# Tuning a minibinder against the UPF0301 protein ABR95_13045

Target, the UPF0301 protein ABR95_13045 from Bacteroidota: MASSNITLHPGLVLLSEPFMADPHFKRTAVLICEHQSQDGTVGFVLNRPLGMRVQDTLIDMDNITSELYYGGPVAQDTMHYLHRYGDIIEDSMPIMDGVYWGGNYEQLSVLLGNGELDPAGIRFFLGYSGWSAGQLEEELAENSWLTTEGKSAYIFELSDKELWKRALEDKGGKYKQIIHYPEDPNLN

Starting binder, 64 residues: RTYRIGDVIVTLVEYVDLDGDGVLDLRATFVTPDGIEVAAPVARPERDPDDDDVIVLTLPLRPI

All structures and binding outcomes here came from computational prediction, and none was measured experimentally.

## The site

The binder met the target in two main areas. Binder I5, V8, F30, T32 and P33 covered target L50, G51 and M52, with binder D34, I36 and V38 alongside at target R48 and Y70. The binder's C-terminal tail, residues 58 to 64, ran from target T57 to the stretch from D77 to H80, also touching Y105 and L126.

Each candidate was made from the working design, meaning the best one so far, and its substitutions were kept only if it came out ahead. All substitutions refer to the binder.

## The C-terminal tail and nearby loops

The first candidate combined R44I and L61H, and was predicted to bind far worse. Binder L61 had nestled among target T57, D77, T78, M79 and L126, whereas histidine only grazed a different set of residues. Loop position 44 also lost its contact with target I59. A polar ring probably suited the leucine's greasy surroundings poorly, though the two substitutions were not separated.

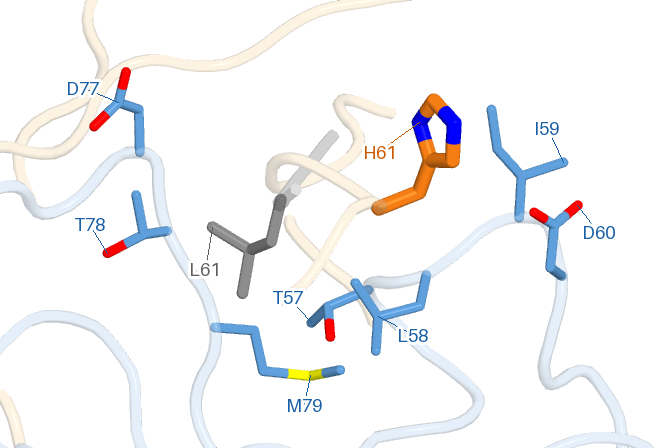
L61H near target T57, D77, T78 and M79, with the old side chain in gray, the new one in orange and target residues in blue. Here and below, any dashes link polar atoms that lie close in one sampled model; some don't hold up in repeat predictions, and the text doesn't count them.

P33H with P63L ranked about the same as the working design. Histidine gave up the proline's contacts with target L50 and G51, while leucine at 63 kept target Y105 and added I59 and M79. Binder L59 left target M52, and the backbone hydrogen bond from binder I64 to target M79 disappeared. The extra hydrophobic packing may have offset these losses.

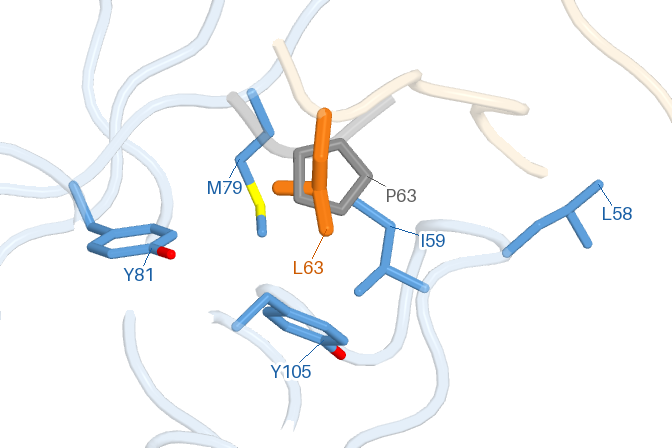
P63L beside target I59, M79 and Y105.

A candidate carrying V8T, R44K, L59H and I64D came out far behind in the prediction. It could not be placed reliably on the target, so there were no new contacts to read. Binder V8 and L59 had both rested on target M52, and I64 on target T78 and H80. Making all three more polar plausibly weakened the packing, but no single one could be blamed.

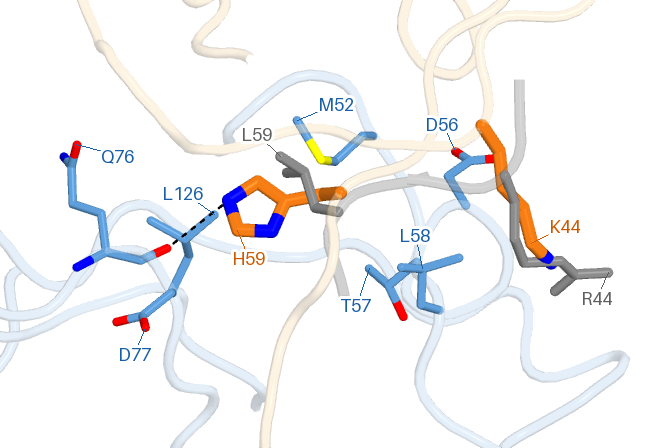
L59H and R44K, shown with target M52, T57, L58 and D77.

Together, T2R, V10L, P33D and L61A were expected to hurt binding. Positions 2 and 10 had no lasting contact before or after. Alanine at 61 still touched target D77 and T78 but fell short of T57, M79 and L126, and aspartate at 33 left target L50 and G51. A new salt bridge from binder D34 to target R48 apparently did not make up for the lost nonpolar surface.

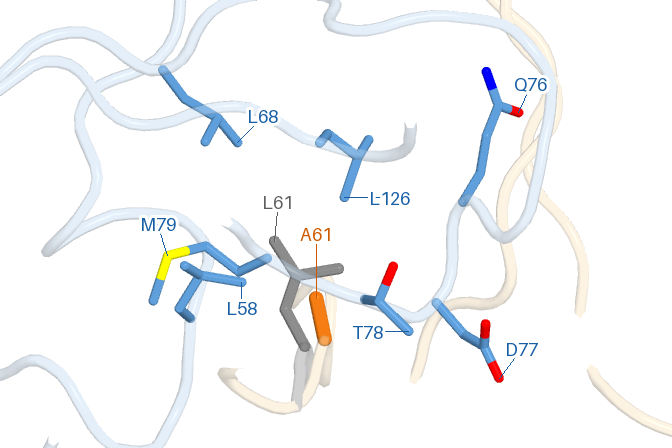
L61A among target D77, T78, M79 and L126.

T58Y and I64Q, both in the tail, gave a candidate predicted to bind more tightly. Threonine at 58 had touched target T57, and the larger tyrosine lay against target D56 and L58 instead. Glutamine at 64 kept the isoleucine's packing on target T78 and H80 and its backbone hydrogen bond to M79. The broad ring may have covered more surface, and an amide may have suited the polar neighbors of the chain end. Both substitutions entered the working design.

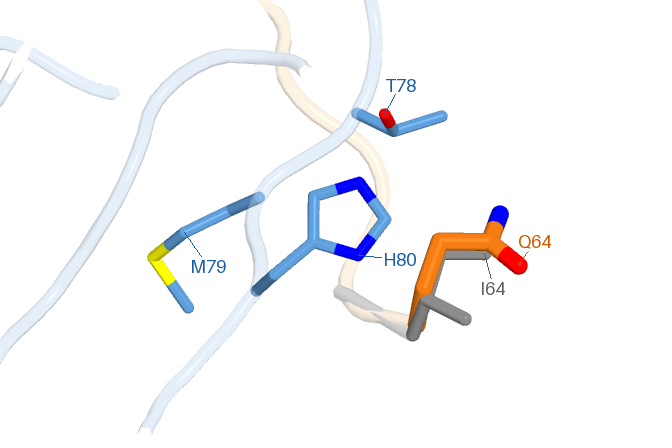
I64Q next to target T78, M79 and H80.

Pairing P33D with the reversion Q64I produced a candidate that ranked worse. Aspartate again lost target L50 and G51, while isoleucine made the same contacts as glutamine, and binder L59 gained target L126. The visible loss was at 33, where a charge beside a leucine seemed a poor fit, but a cost at 64 could not be excluded.

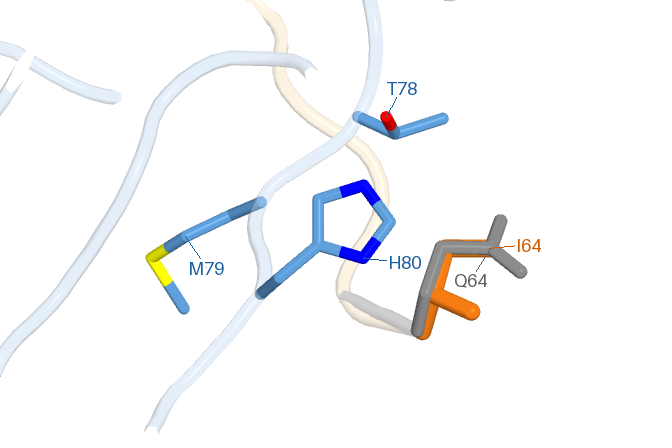
Q64I alongside target T78, M79 and H80.

## The surface from target R48 to T57

The next candidate, with I5Q, V38L, L59K and P63M, was predicted to bind far more weakly. No dependable bound arrangement emerged. Binder I5 and L59 had shared target M52, V38 had rested on target Y70, and P63 on target Y105. Placing an amide and a charge around the methionine was a likely problem, although the other changes could have contributed.

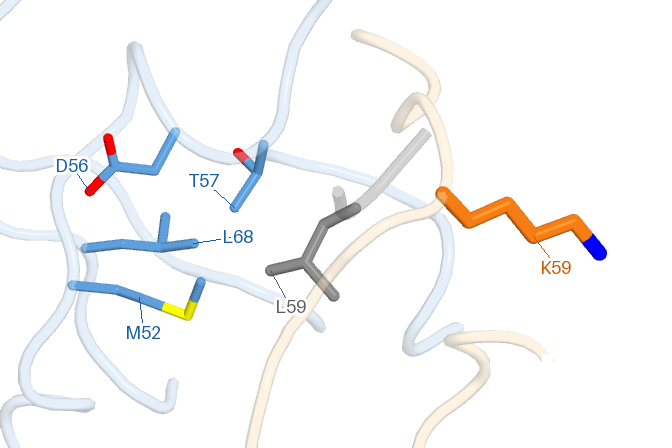
L59K with target M52, D56, T57 and L68.

F30S plus R44H ranked far worse in the prediction. Binder F30, on the third strand, had covered target L50 and M52, and R44 had by then come to touch target L58. The candidate's position on the target was uncertain. Serine is much too small and polar to replace a phenyl ring, so it may have undermined the patch or the binder's own fold.

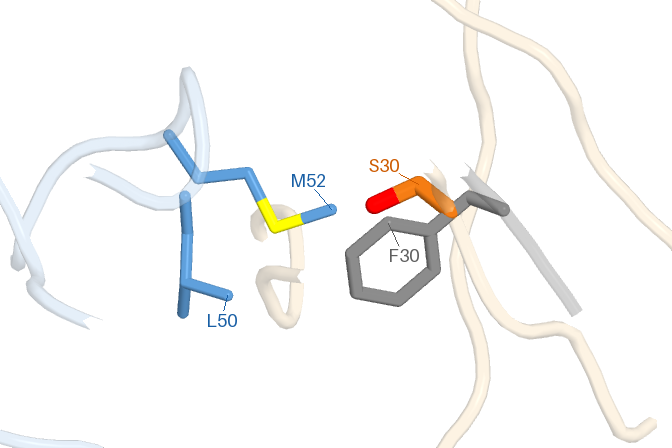
F30S near target L50 and M52, with the variant laid onto the earlier design's pose.

Shortening two tail side chains through L59V and Q64N was expected to hurt. Valine kept the backbone hydrogen bonds to target D56 and L58 and the packing on T57, but no longer reached M52. Asparagine held on to target M79 and H80 but lost T78. Contacts shifted elsewhere too, with binder I36 leaving target Y70. Both replacements were a carbon shorter, which suggested that reach mattered.

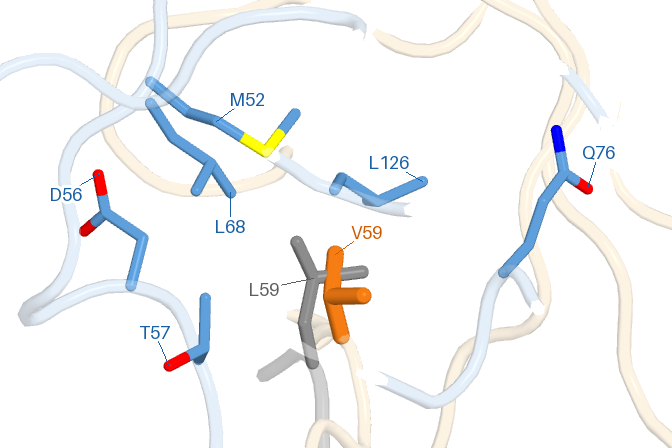
L59V shown with target M52, D56, T57 and L126.

With D34Q and V38T, the candidate fell far behind in the prediction. Binder D34 had only brushed target N47, R48 and P49, while V38, on the fourth strand, had sat against target Y70. No convincing complex was modelled. Losing a negative charge near the arginine could have mattered, as could putting a hydroxyl where a nonpolar group had met the tyrosine ring.

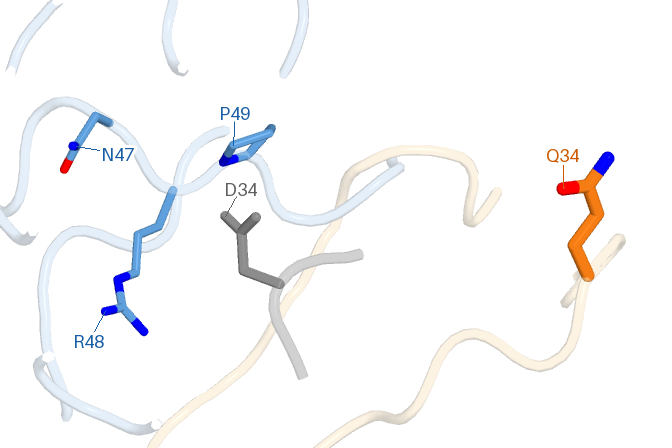
D34Q near target N47, R48 and P49, with the variant overlaid on the earlier design's pose.

P33M, P41N, L59I and Q64L were jointly predicted to bind worse. Methionine at 33 lost target L50 and G51, so being hydrophobic was not enough to hold that contact. Asparagine at 41 lost target D77, isoleucine at 59 traded target T57 for L126, and leucine at 64 lost target T78. Binder P60 and P63 picked up target L58 and I59, respectively, but apparently too little to compensate.

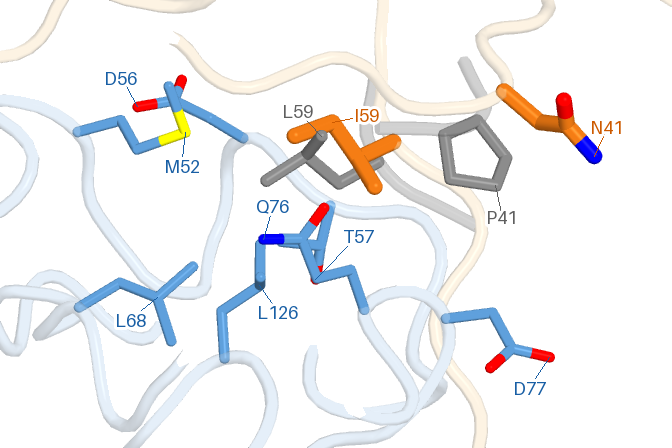
L59I and P41N with target M52, T57, D77 and L126.

## Around target Q76 and D77

The combination of Y15R, R44E, P60E and R62K came out ahead in the prediction. Position 15 stayed off the target, glutamate at 44 gave up target L58, and glutamate at 60 only skimmed target D77. Lysine at 62 preserved the arginine's salt bridge to target D77 and its backbone hydrogen bonds to D77 and M79.

The gains appeared at unchanged residues. Binder V38 reached target L126, the backbone of A39 hydrogen-bonded to target Q76, and Y58 moved from target L58 to T57. Meanwhile binder L59 lost its backbone bonds to target D56 and L58. Removing the rigid proline might have let the tail settle differently, but the contacts did not single out a cause. All four substitutions were carried into the working design.

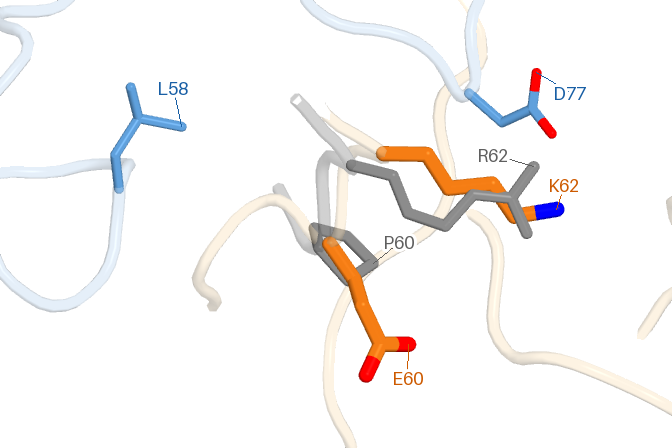
R62K and P60E near target L58 and D77.

R15Y, A39T, A40L and Q64I together ranked worse. Position 15 again made no contact. Leucine at 40 pressed more fully against target Q76 and L126, but the hydrogen bond from position 39 to Q76 vanished, and isoleucine at 64 lost target T78. Binder D34 and I36 also left target R48, with I36 moving from target Y70 to H24. The bulkier side chains on the fourth strand may have pushed it out of place.

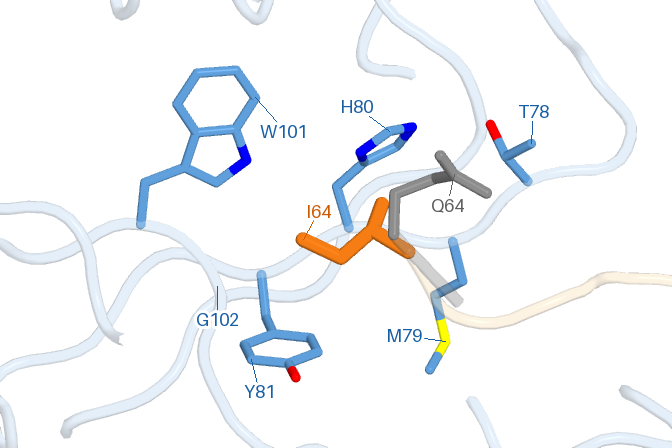
Q64I beside target T78, M79, H80 and Y81.

## The binder's periphery and the tail

L12R with D52P made no real difference to predicted binding. Neither position, one on the second strand and one in a loop, held a contact with the target before or after, which probably explained the tolerance.

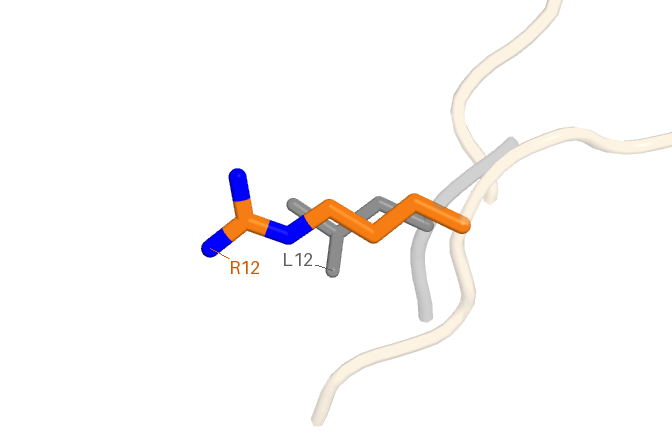
L12R, with no target residue close enough to be drawn.

When I9E accompanied D52P, the candidate ranked level with the working design. Both loop positions stayed clear of the target, so the new charge at 9 had no partner there to attract or repel.

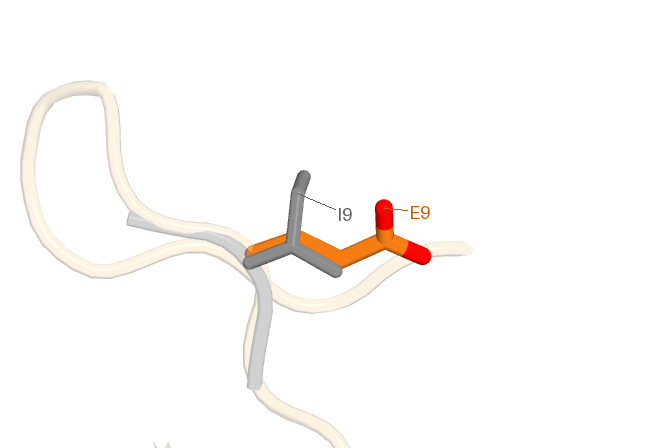
I9E, too far from the target for any of its residues to be drawn.

A40P, L57Q, L59F and L61I yielded a candidate predicted to bind much more weakly. Its placement on the target was unreliable. Binder A40 and L57 had made only light contact, but L59 had packed and hydrogen-bonded against target T57, and L61 had sat among target D77, M79 and L126. Both leucine replacements were hydrophobic, so shape may have been the issue. Proline could also have disrupted the fourth strand by removing a backbone hydrogen-bond donor.

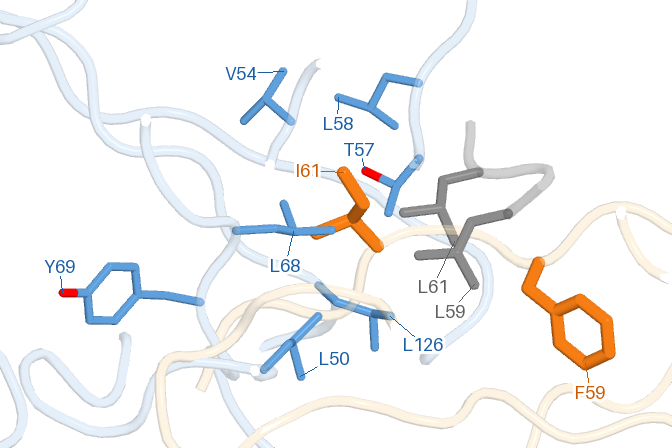
L61I and L59F near target T57, L58, L68 and L126, with the variant placed on the earlier design's pose.

Predicted binding was essentially unchanged by I9E with E60N. Position 9 remained away from the target, and asparagine at 60 grazed target D77 just as glutamate had. Binder L61 regained target T78 without evident benefit. The negative charge at 60 therefore seemed dispensable.

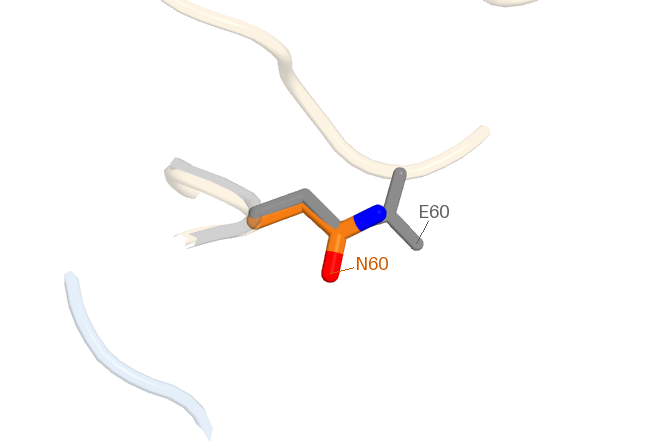
E60N, with no target residue near enough to be shown.

P33F combined with K62Y ranked far worse in the prediction. No trustworthy complex was obtained. Binder P33 had fitted against target L50 and G51, where a large ring might have been hard to accommodate. Tyrosine at 62 could in principle have kept the backbone hydrogen bonds, but not the salt bridge to target D77. Either change could have been responsible.

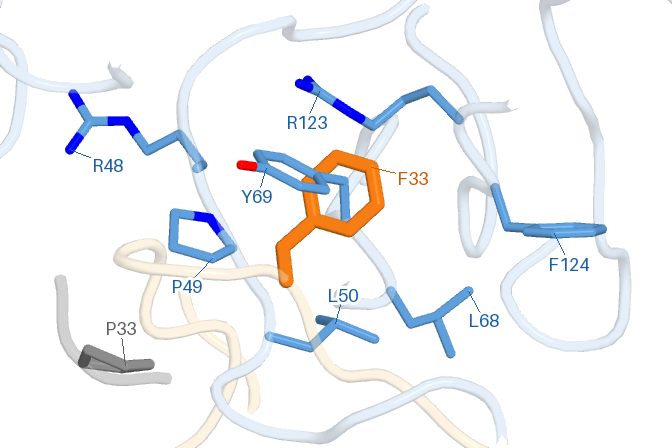
P33F near target R48, P49 and L50, with the variant superimposed on the earlier design's pose.

## What this target wants from a binder

The best design overall carried Y15R, R44E, T58Y, P60E, R62K and I64Q. It was predicted to bind far better than the starting design, and its interface was modelled with confidence.

Final binder sequence: RTYRIGDVIVTLVERVDLDGDGVLDLRATFVTPDGIEVAAPVAEPERDPDDDDVIVLYLELKPQ

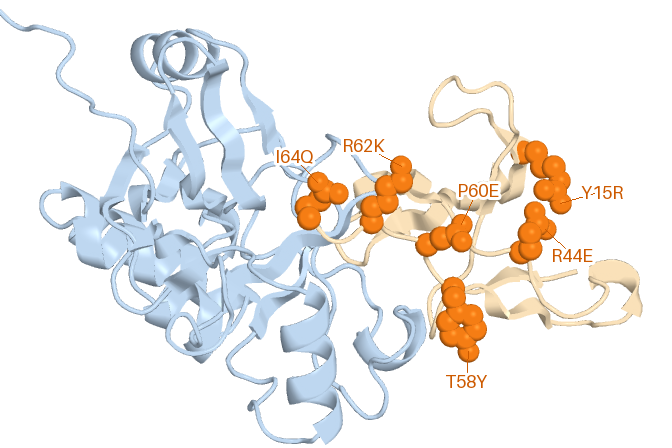
The whole final complex, with the target in pale blue, the binder in pale orange and the side chains that differ from the start as orange spheres.

Because every candidate changed several residues, preferences at single positions remained inferences. Over target L50, G51 and M52, the predictions favored nonpolar cover from binder I5, V8, F30 and P33, although histidine at 33 was tolerated alongside P63L. Next to that patch, they favored an acidic D34 by target R48, nonpolar I36 and V38 against target Y70, and small residues at 39 and 40 near target Q76.

In the tail, the predictions favored tyrosine at 58, leucines at 59 and 61, a positive charge at 62 facing target D77, and glutamine at 64 against target T78 and H80, with the backbone hydrogen-bonded to D77 and M79. Binder positions 9, 12, 52 and 60 had room for variation, and the contact at 44 was expendable. The changes to avoid were those found in candidates predicted to bind worse: polar side chains over target M52, loss of the charge at 34 or 62, and smaller, more polar or differently shaped replacements for the leucines at 59 and 61.